Target, a GYD domain-containing protein from Nitrosopumilus sp.: MVKFIVSIQPTVANGNSMIRDLKAVRNLEKEFKKFNAEAIYFYEFNGNKTFDIVMDIPKGSSMPEIVDPMFKKFKARITFQSVSTMDDLKKEIAKKEKKRESRSS

Starting design, an 82-residue minibinder: MIEVYMKEPVKLADDLYEVTVHVYDDGEELFAVRWTSDTDDKKEIKKEAREYLRILLAPNGKYLKDIDNIEIGDIENGKIVN

The predicted pose of the binder on its target:
């Protein structure tokens, strides 16, 4: 299970079309919820509508279909940013401290 | 055809490197993947990249069925490096 922030940034024209009315926004939310989105954020960056979606993607899952429809339909730039919870970060740092102590001894 | 290229890792701190991999289909970028690695060894970083690509491409079957055989190229200053 890997947690990502998935950033979806369509072209300016397609982004405007994606949020043109409430029906369009509801349809878009329905698509994002297919991926069990933990949170969905919307903002504008230099005129481009941008959606950041926090989600877990299991290894070996059938969950990778987000790319194809977003690319094909909206010509979106898509970035998957791997993220850690604070608990995972603390575990990772503790492991690195043990490794450094082992090397120093 | 799927093509994958890795940007030169950016050192953020000791044992902490920002890695970005770009995935293209027929010359058009589908997406990028970004994570942090604890090594600057490109061979090890490319193994990490394949794990992410298995998550993001392989189950669909449409883009790749054998991700282990795809060559991950390098990018410096927007230019592919052999």
């Amino acid at each position: 299970m890997v947690k990502f922030i998935v950033s979806i940034q369509p072209t300016v024209a397609n982004g405007n079309s994606m949020i043109r009315d409430l029906k369009a926004v509801r349809n878009l939310e329905k698509e994002f919820k297919k991926f069990n989105a933990e949170a969905i954020y919307f903002y504008e960056f230099n005129g481009n509508k941008t959606f950041d979606i926090v989600m877990d993607i299991p290894k070996g899952s059938s969950m990778p279909e987000i790319v194809d429809p977003m690319f094909k339909k909206f010509k979106a730039r898509i970035t998957f940013q791997s993220v850690s919870t604070m608990d995972d970060l603390k575990k990772e740092i503790a492991k690195k401290e043990k490794k450094r102590e082992s090397r120093s001894s | 055809m799927i093509e994958v290229y890795m940007k030169e890792p950016v050192k953020l701190a000791d044992d902490l490197y920002e890695v970005t991999v770009h995935v293209y289909d027929d010359g058009e970028e589908l997406f990028a993947v970004r994570w942090t690695s604890d090594t600057d060894d490109k061979k090890e970083i490319k193994k990490e990249a394949r794990e992410y690509l298995r998550i993001l491409l392989a189950p669909n079957g449409k883009y790749l069925k054998d991700i282990d055989n795809i060559e991950i190229g390098d990018i410096e200053n927007g230019k592919i490096v052999n």

The site combined an exposed target strand, R77 to S82, with neighboring strand residues V2, F4 and I57, the loop from P58 to E65, and the helix carrying V67, D68 and F71. The binder's fourth strand paired with the target strand through the backbone of A32 and R34. Its first helix presented Y52, I55 and L56, and its second reached target D68 through K62 and Y63. All structures and binding effects described here were predicted, not measured, and may be mistaken.

The first variant, E28L, W35Y and L56M, was computed to be strongly unfavorable against the starting design, which remained the template (the best design so far). No reliable binding pose emerged. In the template, binder E28 lay against target F71, W35 grazed target Q81 and S82, and L56 rested on target F80. The loss could not be assigned to any one mutation.

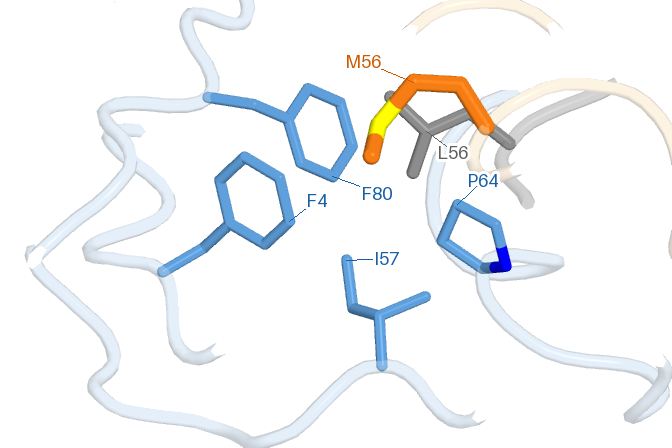
Binder L56M near target F4, I57, P64 and F80, with the old side chain in gray, the new one in orange and target residues in blue. Only one of the repeated predictions is pictured each time, with dashes for its possible hydrogen bonds; the discussion ignores those that don't recur across predictions.

Y52E, L56N and P59Y together were also computed to be highly unfavorable, and their pose was uncertain. Binder Y52 had covered target F4 and S82 and hydrogen-bonded to the serine, while P59 had no stable contact. Putting polar side chains at both 52 and 56 probably removed the hydrophobic cover from target F4 and F80.

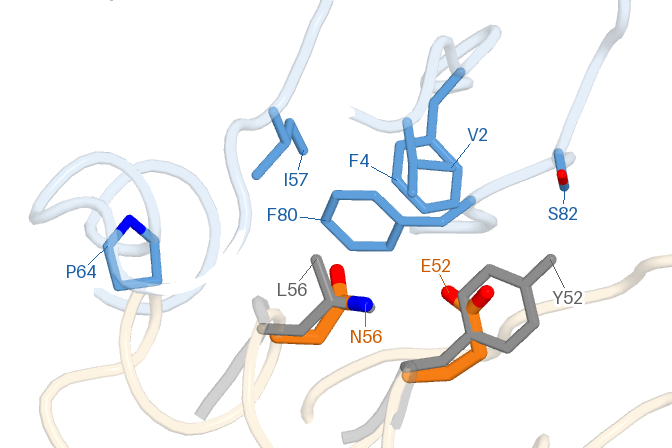
Binder L56N and Y52E laid onto the earlier pose, near target V2, F4, I57, F80 and S82.

The pair E28D and E29H was computed to be neutral and was not kept. The shorter binder D28 no longer reached target F71, and H29 brushed that ring as lightly as the glutamate had. The contact from position 28 therefore appeared dispensable.

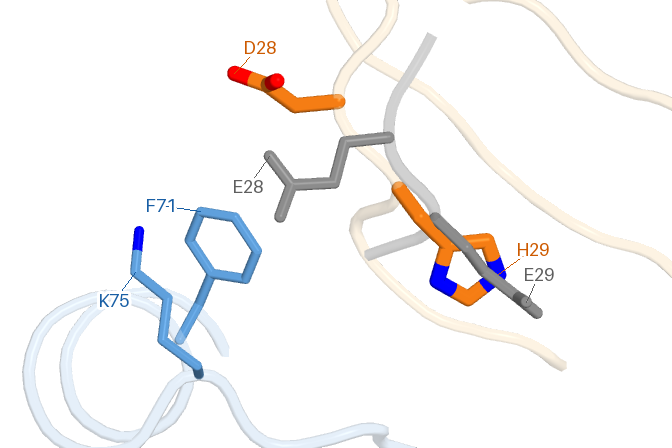
Binder E28D and E29H beside target F71 and K75.

Combining L16Y, F31H and L56H was computed to be very unfavorable, leaving no dependable pose. Binder L16 had made no lasting target contact, but F31 had sat among target V67, I78 and F80, with L56 also on F80. Histidine is more polar than either residue it replaced there and was probably a poor match for this hydrophobic patch.

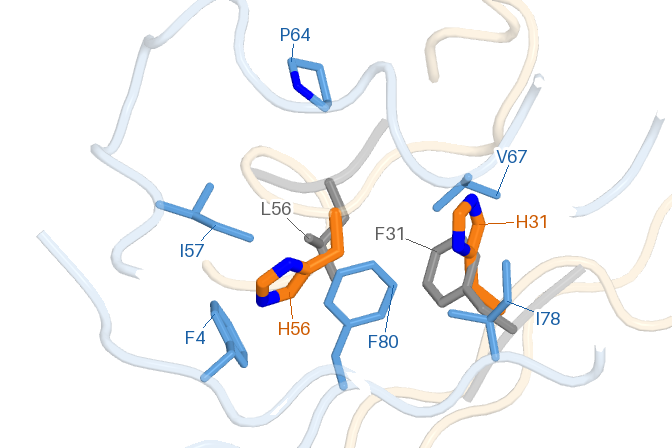
Binder L56H and F31H laid onto the earlier pose, near target F4, V67, I78 and F80.

For E28K, R34L and L57V, the computed effect was about neutral, so the template stood. Binder K28 lost touch with target F71. L34 gave up the arginine's hydrogen bonds to target Q81, but still lay against it and kept the backbone pairing with target F80 and S82, suggesting that the pairing mattered more than the charge. Binder V57 skimmed the target loop, R54 and I55 gained backbone bonds to target G60, and F31 exchanged target V67 for P64.

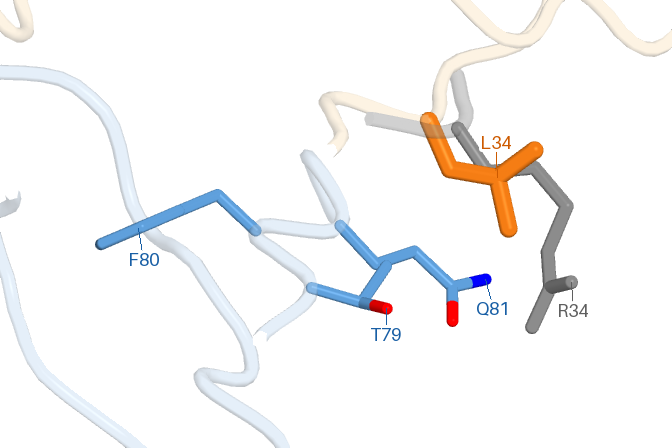
Binder R34L alongside target T79, F80 and Q81.

A variant with A32N, V33G and N60M was computed to be markedly unfavorable and could not be placed with confidence. Binder A32 had formed backbone hydrogen bonds with target I78 and F80, V33 had leaned on target F80, and N60 had only grazed target P64. Asparagine and glycine both favor strands only weakly, so they may have loosened the pairing edge.

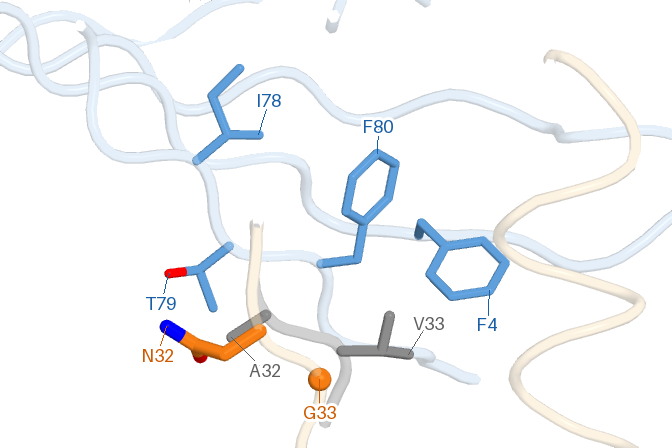
Binder A32N and V33G near target F4, I78, T79 and F80.

R34W with I55F was computed to be strongly unfavorable, again without a credible pose. Binder R34 had run alongside target Q81, and I55 had fitted against target V2, I57 and K59. Either aromatic ring may have been too bulky for its place.

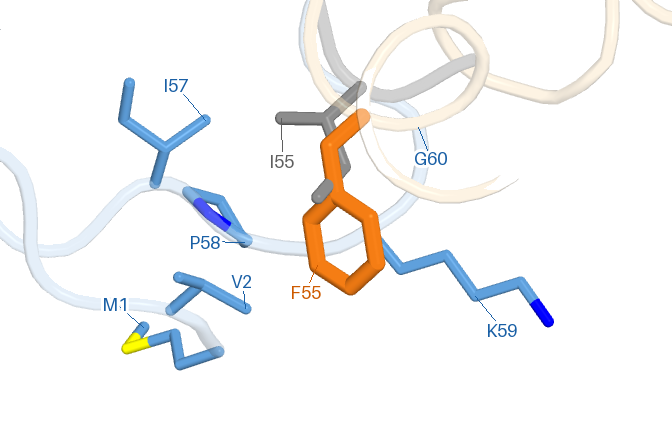
Binder I55F near target V2, I57, P58 and K59.

The mutations L16N, L56G and P59M were computed to be highly unfavorable, and the binding mode became uncertain. Of the three binder residues, only L56 had held a stable contact, with target F80. Glycine removed that side chain and also tends to destabilize helices, although the other mutations may have contributed.

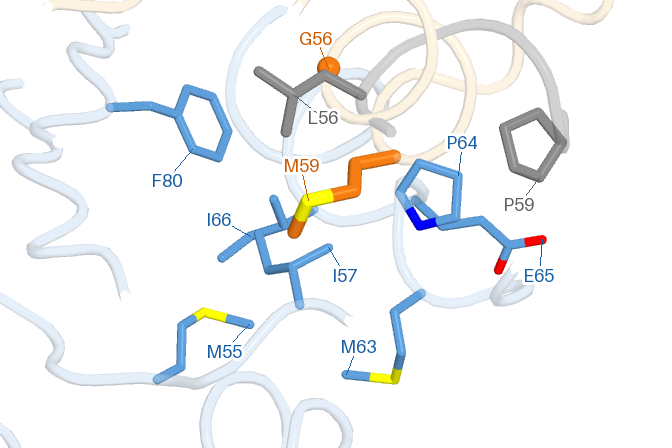
Binder P59M and L56G laid onto the earlier pose, near target I57, M63, P64, I66 and F80.

Introducing R34T and W35S was computed to be unfavorable, with no trustworthy pose. Both shortened binder side chains near target Q81 and S82. Since a variant with leucine at 34 had been tolerated, losing the arginine alone was an unlikely explanation. Threonine may have covered target Q81 less well, or the binder's own fold may have needed a large residue at 35.

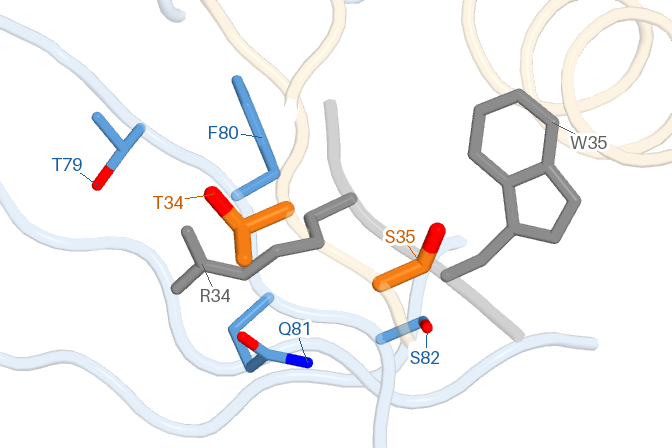
Binder R34T and W35S beside target T79, F80, Q81 and S82.

D15E, H22E and P59A were computed to be favorable, and this variant became the template. Binder E15 lost the aspartate's salt bridge to target R100, but E22 formed one with target R77, as did the unchanged E29. Binder A59 settled against target M63, and N60 gained hydrogen bonds to the backbone of target I66 and V67. Alanine, which is small and has the backbone NH that proline lacks, may have let the helix end approach the target loop. Its contribution could not be separated from that of the new salt bridges.

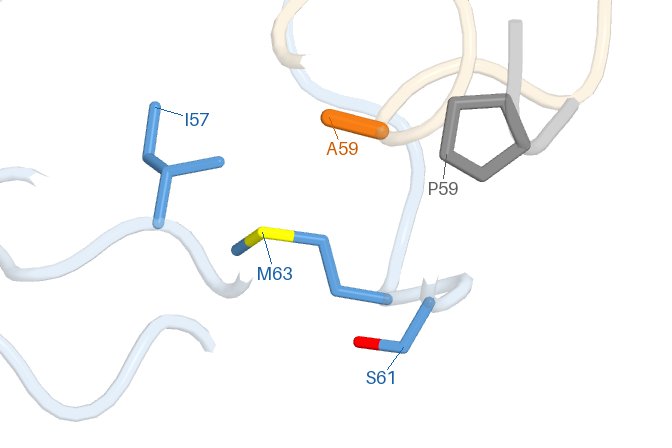
Binder P59A near target I57, S61 and M63, with the old binder laid onto the new pose.

On this template, E29D, W35F and L57K were computed to be favorable and were carried forward. The shorter binder D29 kept the salt bridge to target R77 and now also nestled against it. F35 touched the target as lightly as the tryptophan had, and K57 made no stable contact. Binder A58 and A59 gained backbone hydrogen bonds to target M63 and I66, respectively, and R34 reached target T79, while binder V33 left target F80 and N60 lost its bond to target I66. The closer backbone pairing with the loop may have supplied the gain.

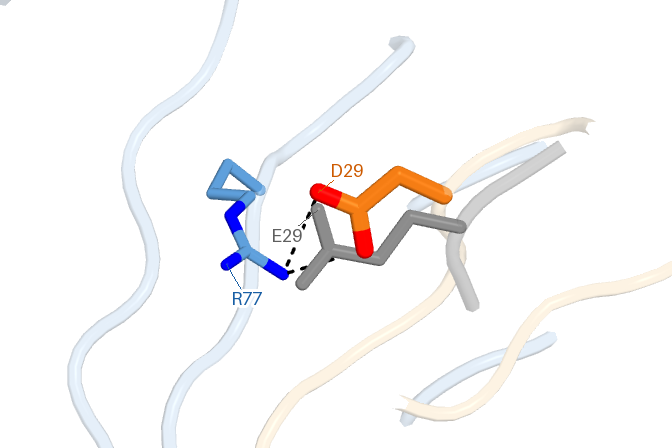
Binder E29D beside target R77.

The set F31W, G61A and Y63E was computed to be strongly unfavorable. Binder W31 retained the contacts with target V67, I78 and F80, but A61 only rested against target E65, where glycine had made a backbone hydrogen bond. Binder E63 lost the tyrosine's packing on target V67 and D68 and its hydrogen bond to D68, whose charge may have repelled it. Binder A58 and A59 also disengaged from target M63, and added contacts with target F80 did not compensate.

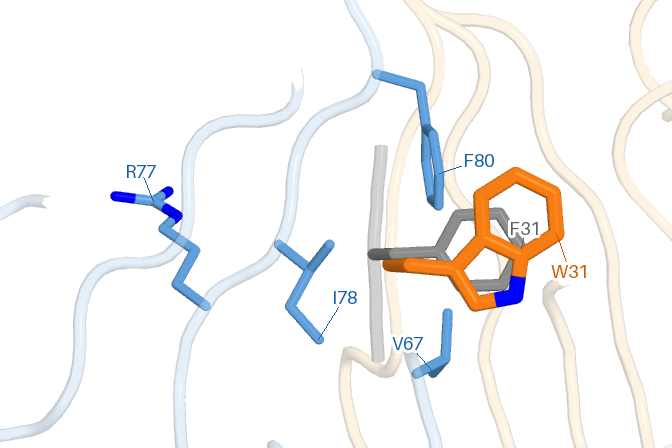
Binder F31W among target V67, R77, I78 and F80.

With L30M, Y52E and N60D, the computed effect was very unfavorable, and the pose shifted. Binder M30 still lay on target F71. E52 kept a hydrogen bond to target S82 but lost the ring's packing there and on target F4. Binder D60 moved to target M63 and gave up the bond to the backbone of target V67, perhaps because aspartate lacks asparagine's donor group. Binder R34 also lost backbone bonds to target Q81 and S82, shortening the strand pairing.

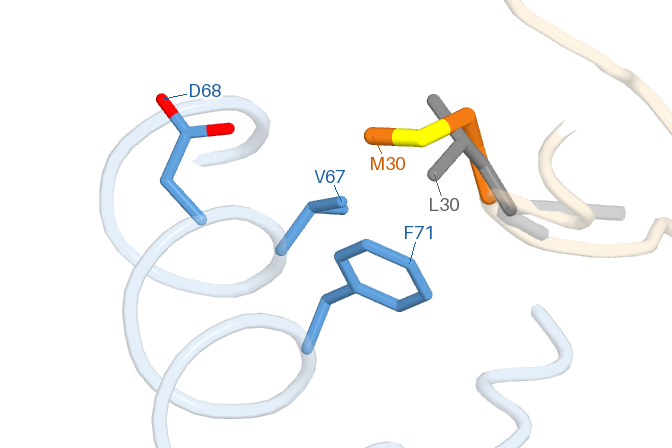
Binder L30M near target V67, D68 and F71.

The double mutation F35Y and Y63D was computed to be unfavorable. Binder Y35 remained marginal to the interface, whereas D63 lost contact with target V67 and D68. Hydrogen bonds from binder A58, N60 and G61 to the target loop and helix disappeared as well. Both acidic replacements of Y63 had now accompanied a loss, consistent with the tyrosine anchoring this region.

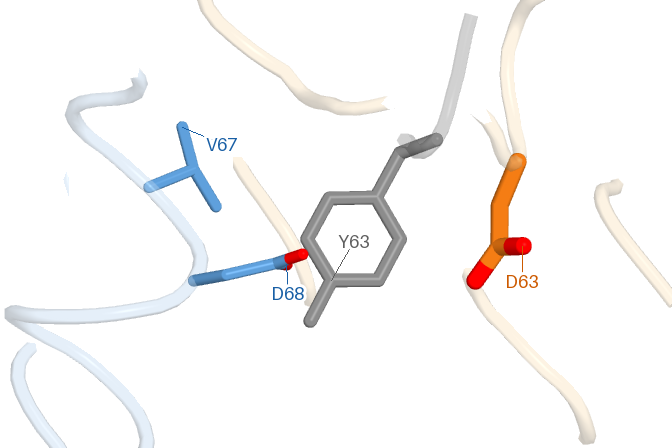
Binder Y63D near target V67 and D68.

D29E and A58D were likewise computed to be unfavorable. Binder E29 preserved the salt bridge to target R77 but not the close packing. Binder D58 engaged target G60 in place of the alanine's backbone bond to target M63, while binder A59 lost its packing on target I66 and G61 its bond to target E65. The larger, charged residue at 58 may have disturbed the fit along the loop.

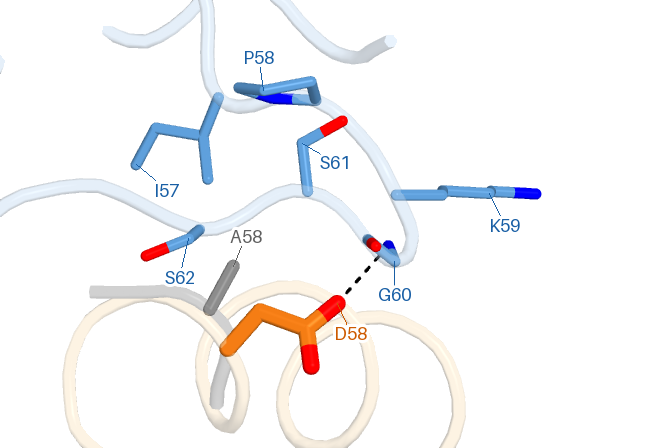
Binder A58D along the target segment from I57 to S62.

A variant carrying D29E, I55V and L56M was computed to be unfavorable, although little changed at the interface. Binder E29 again kept only the salt bridge to target R77. V55 retained target V2, I57 and K59, and M56 retained target F4 and F80 while adding target I57, which binder A59 also reached. The contacts did not clearly explain the decline.

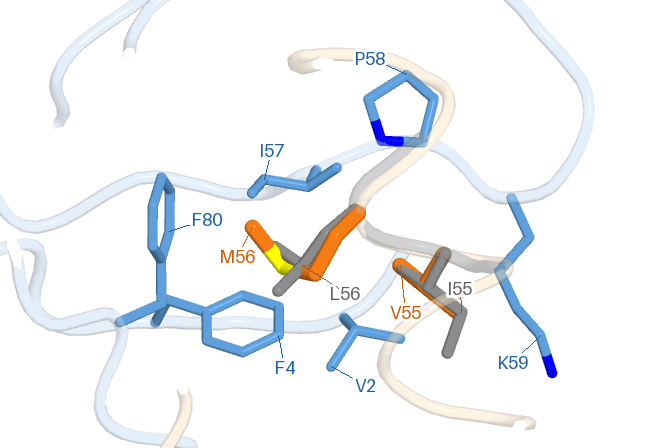
Binder I55V and L56M near target V2, F4, I57, K59 and F80.

E18R together with D66N was computed to be favorable and was adopted. Neither binder position had a stable target contact before or after, so the contacts offered no explanation. The pair made the binder less negative, which may have affected its own fold or its long-range electrostatics.

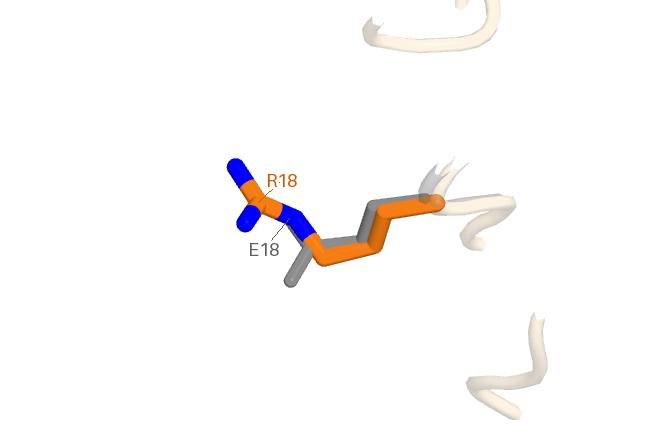
Binder E18R, with no target residue close enough to be drawn.

That variant was the best design overall. It carried D15E, E18R, H22E, E29D, W35F, L57K, P59A and D66N, had a confidently modelled interface, and was computed to be far more favorable than the starting design.

Final design: MIEVYMKEPVKLADELYRVTVEVYDDGEDLFAVRFTSDTDDKKEIKKEAREYLRILKAANGKYLKNIDNIEIGDIENGKIVN

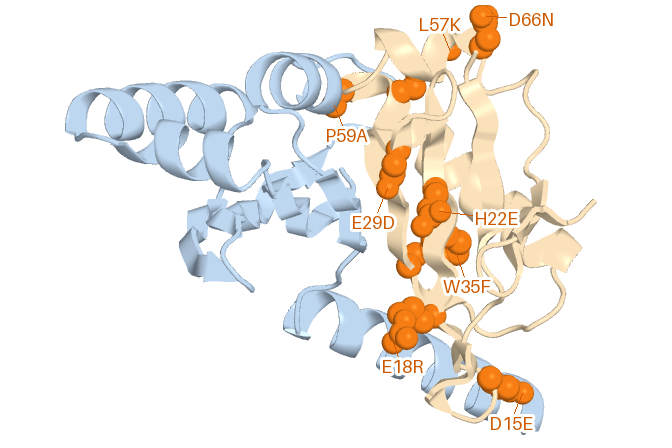
The final complex, with the target in pale blue, the binder in pale orange and side chains that differ from the start as orange spheres.

Because every variant combined mutations, the preferences at single positions remained inferences. The predictions favored a binder strand paired through positions 32 and 34 with target I78, F80 and S82, flanked by a close-fitting hydrophobic surface. This comprised binder F31 on target V67, I78 and F80, Y52 on target F4 and S82, I55 on target V2, I57 and K59, and L56 on target F4 and F80. They also favored small residues at binder 58, 59 and 61, whose backbones bonded to the target from M63 to I66, and asparagine at 60 for the backbone of target V67. Target R77 was best met by an acidic residue, preferably aspartate at binder 29, and target D68 by binder K62 and Y63.

Binder position 28 tolerated either charge, and 34 tolerated leucine. The predictions argued against acidic residues at binder 52, 58, 60 or 63, bulky residues at 59, and strand-weakening residues at 32 and 33. Every variant that replaced F31, I55 or L56 was computed to be unfavorable, even when the replacement was another hydrophobic residue.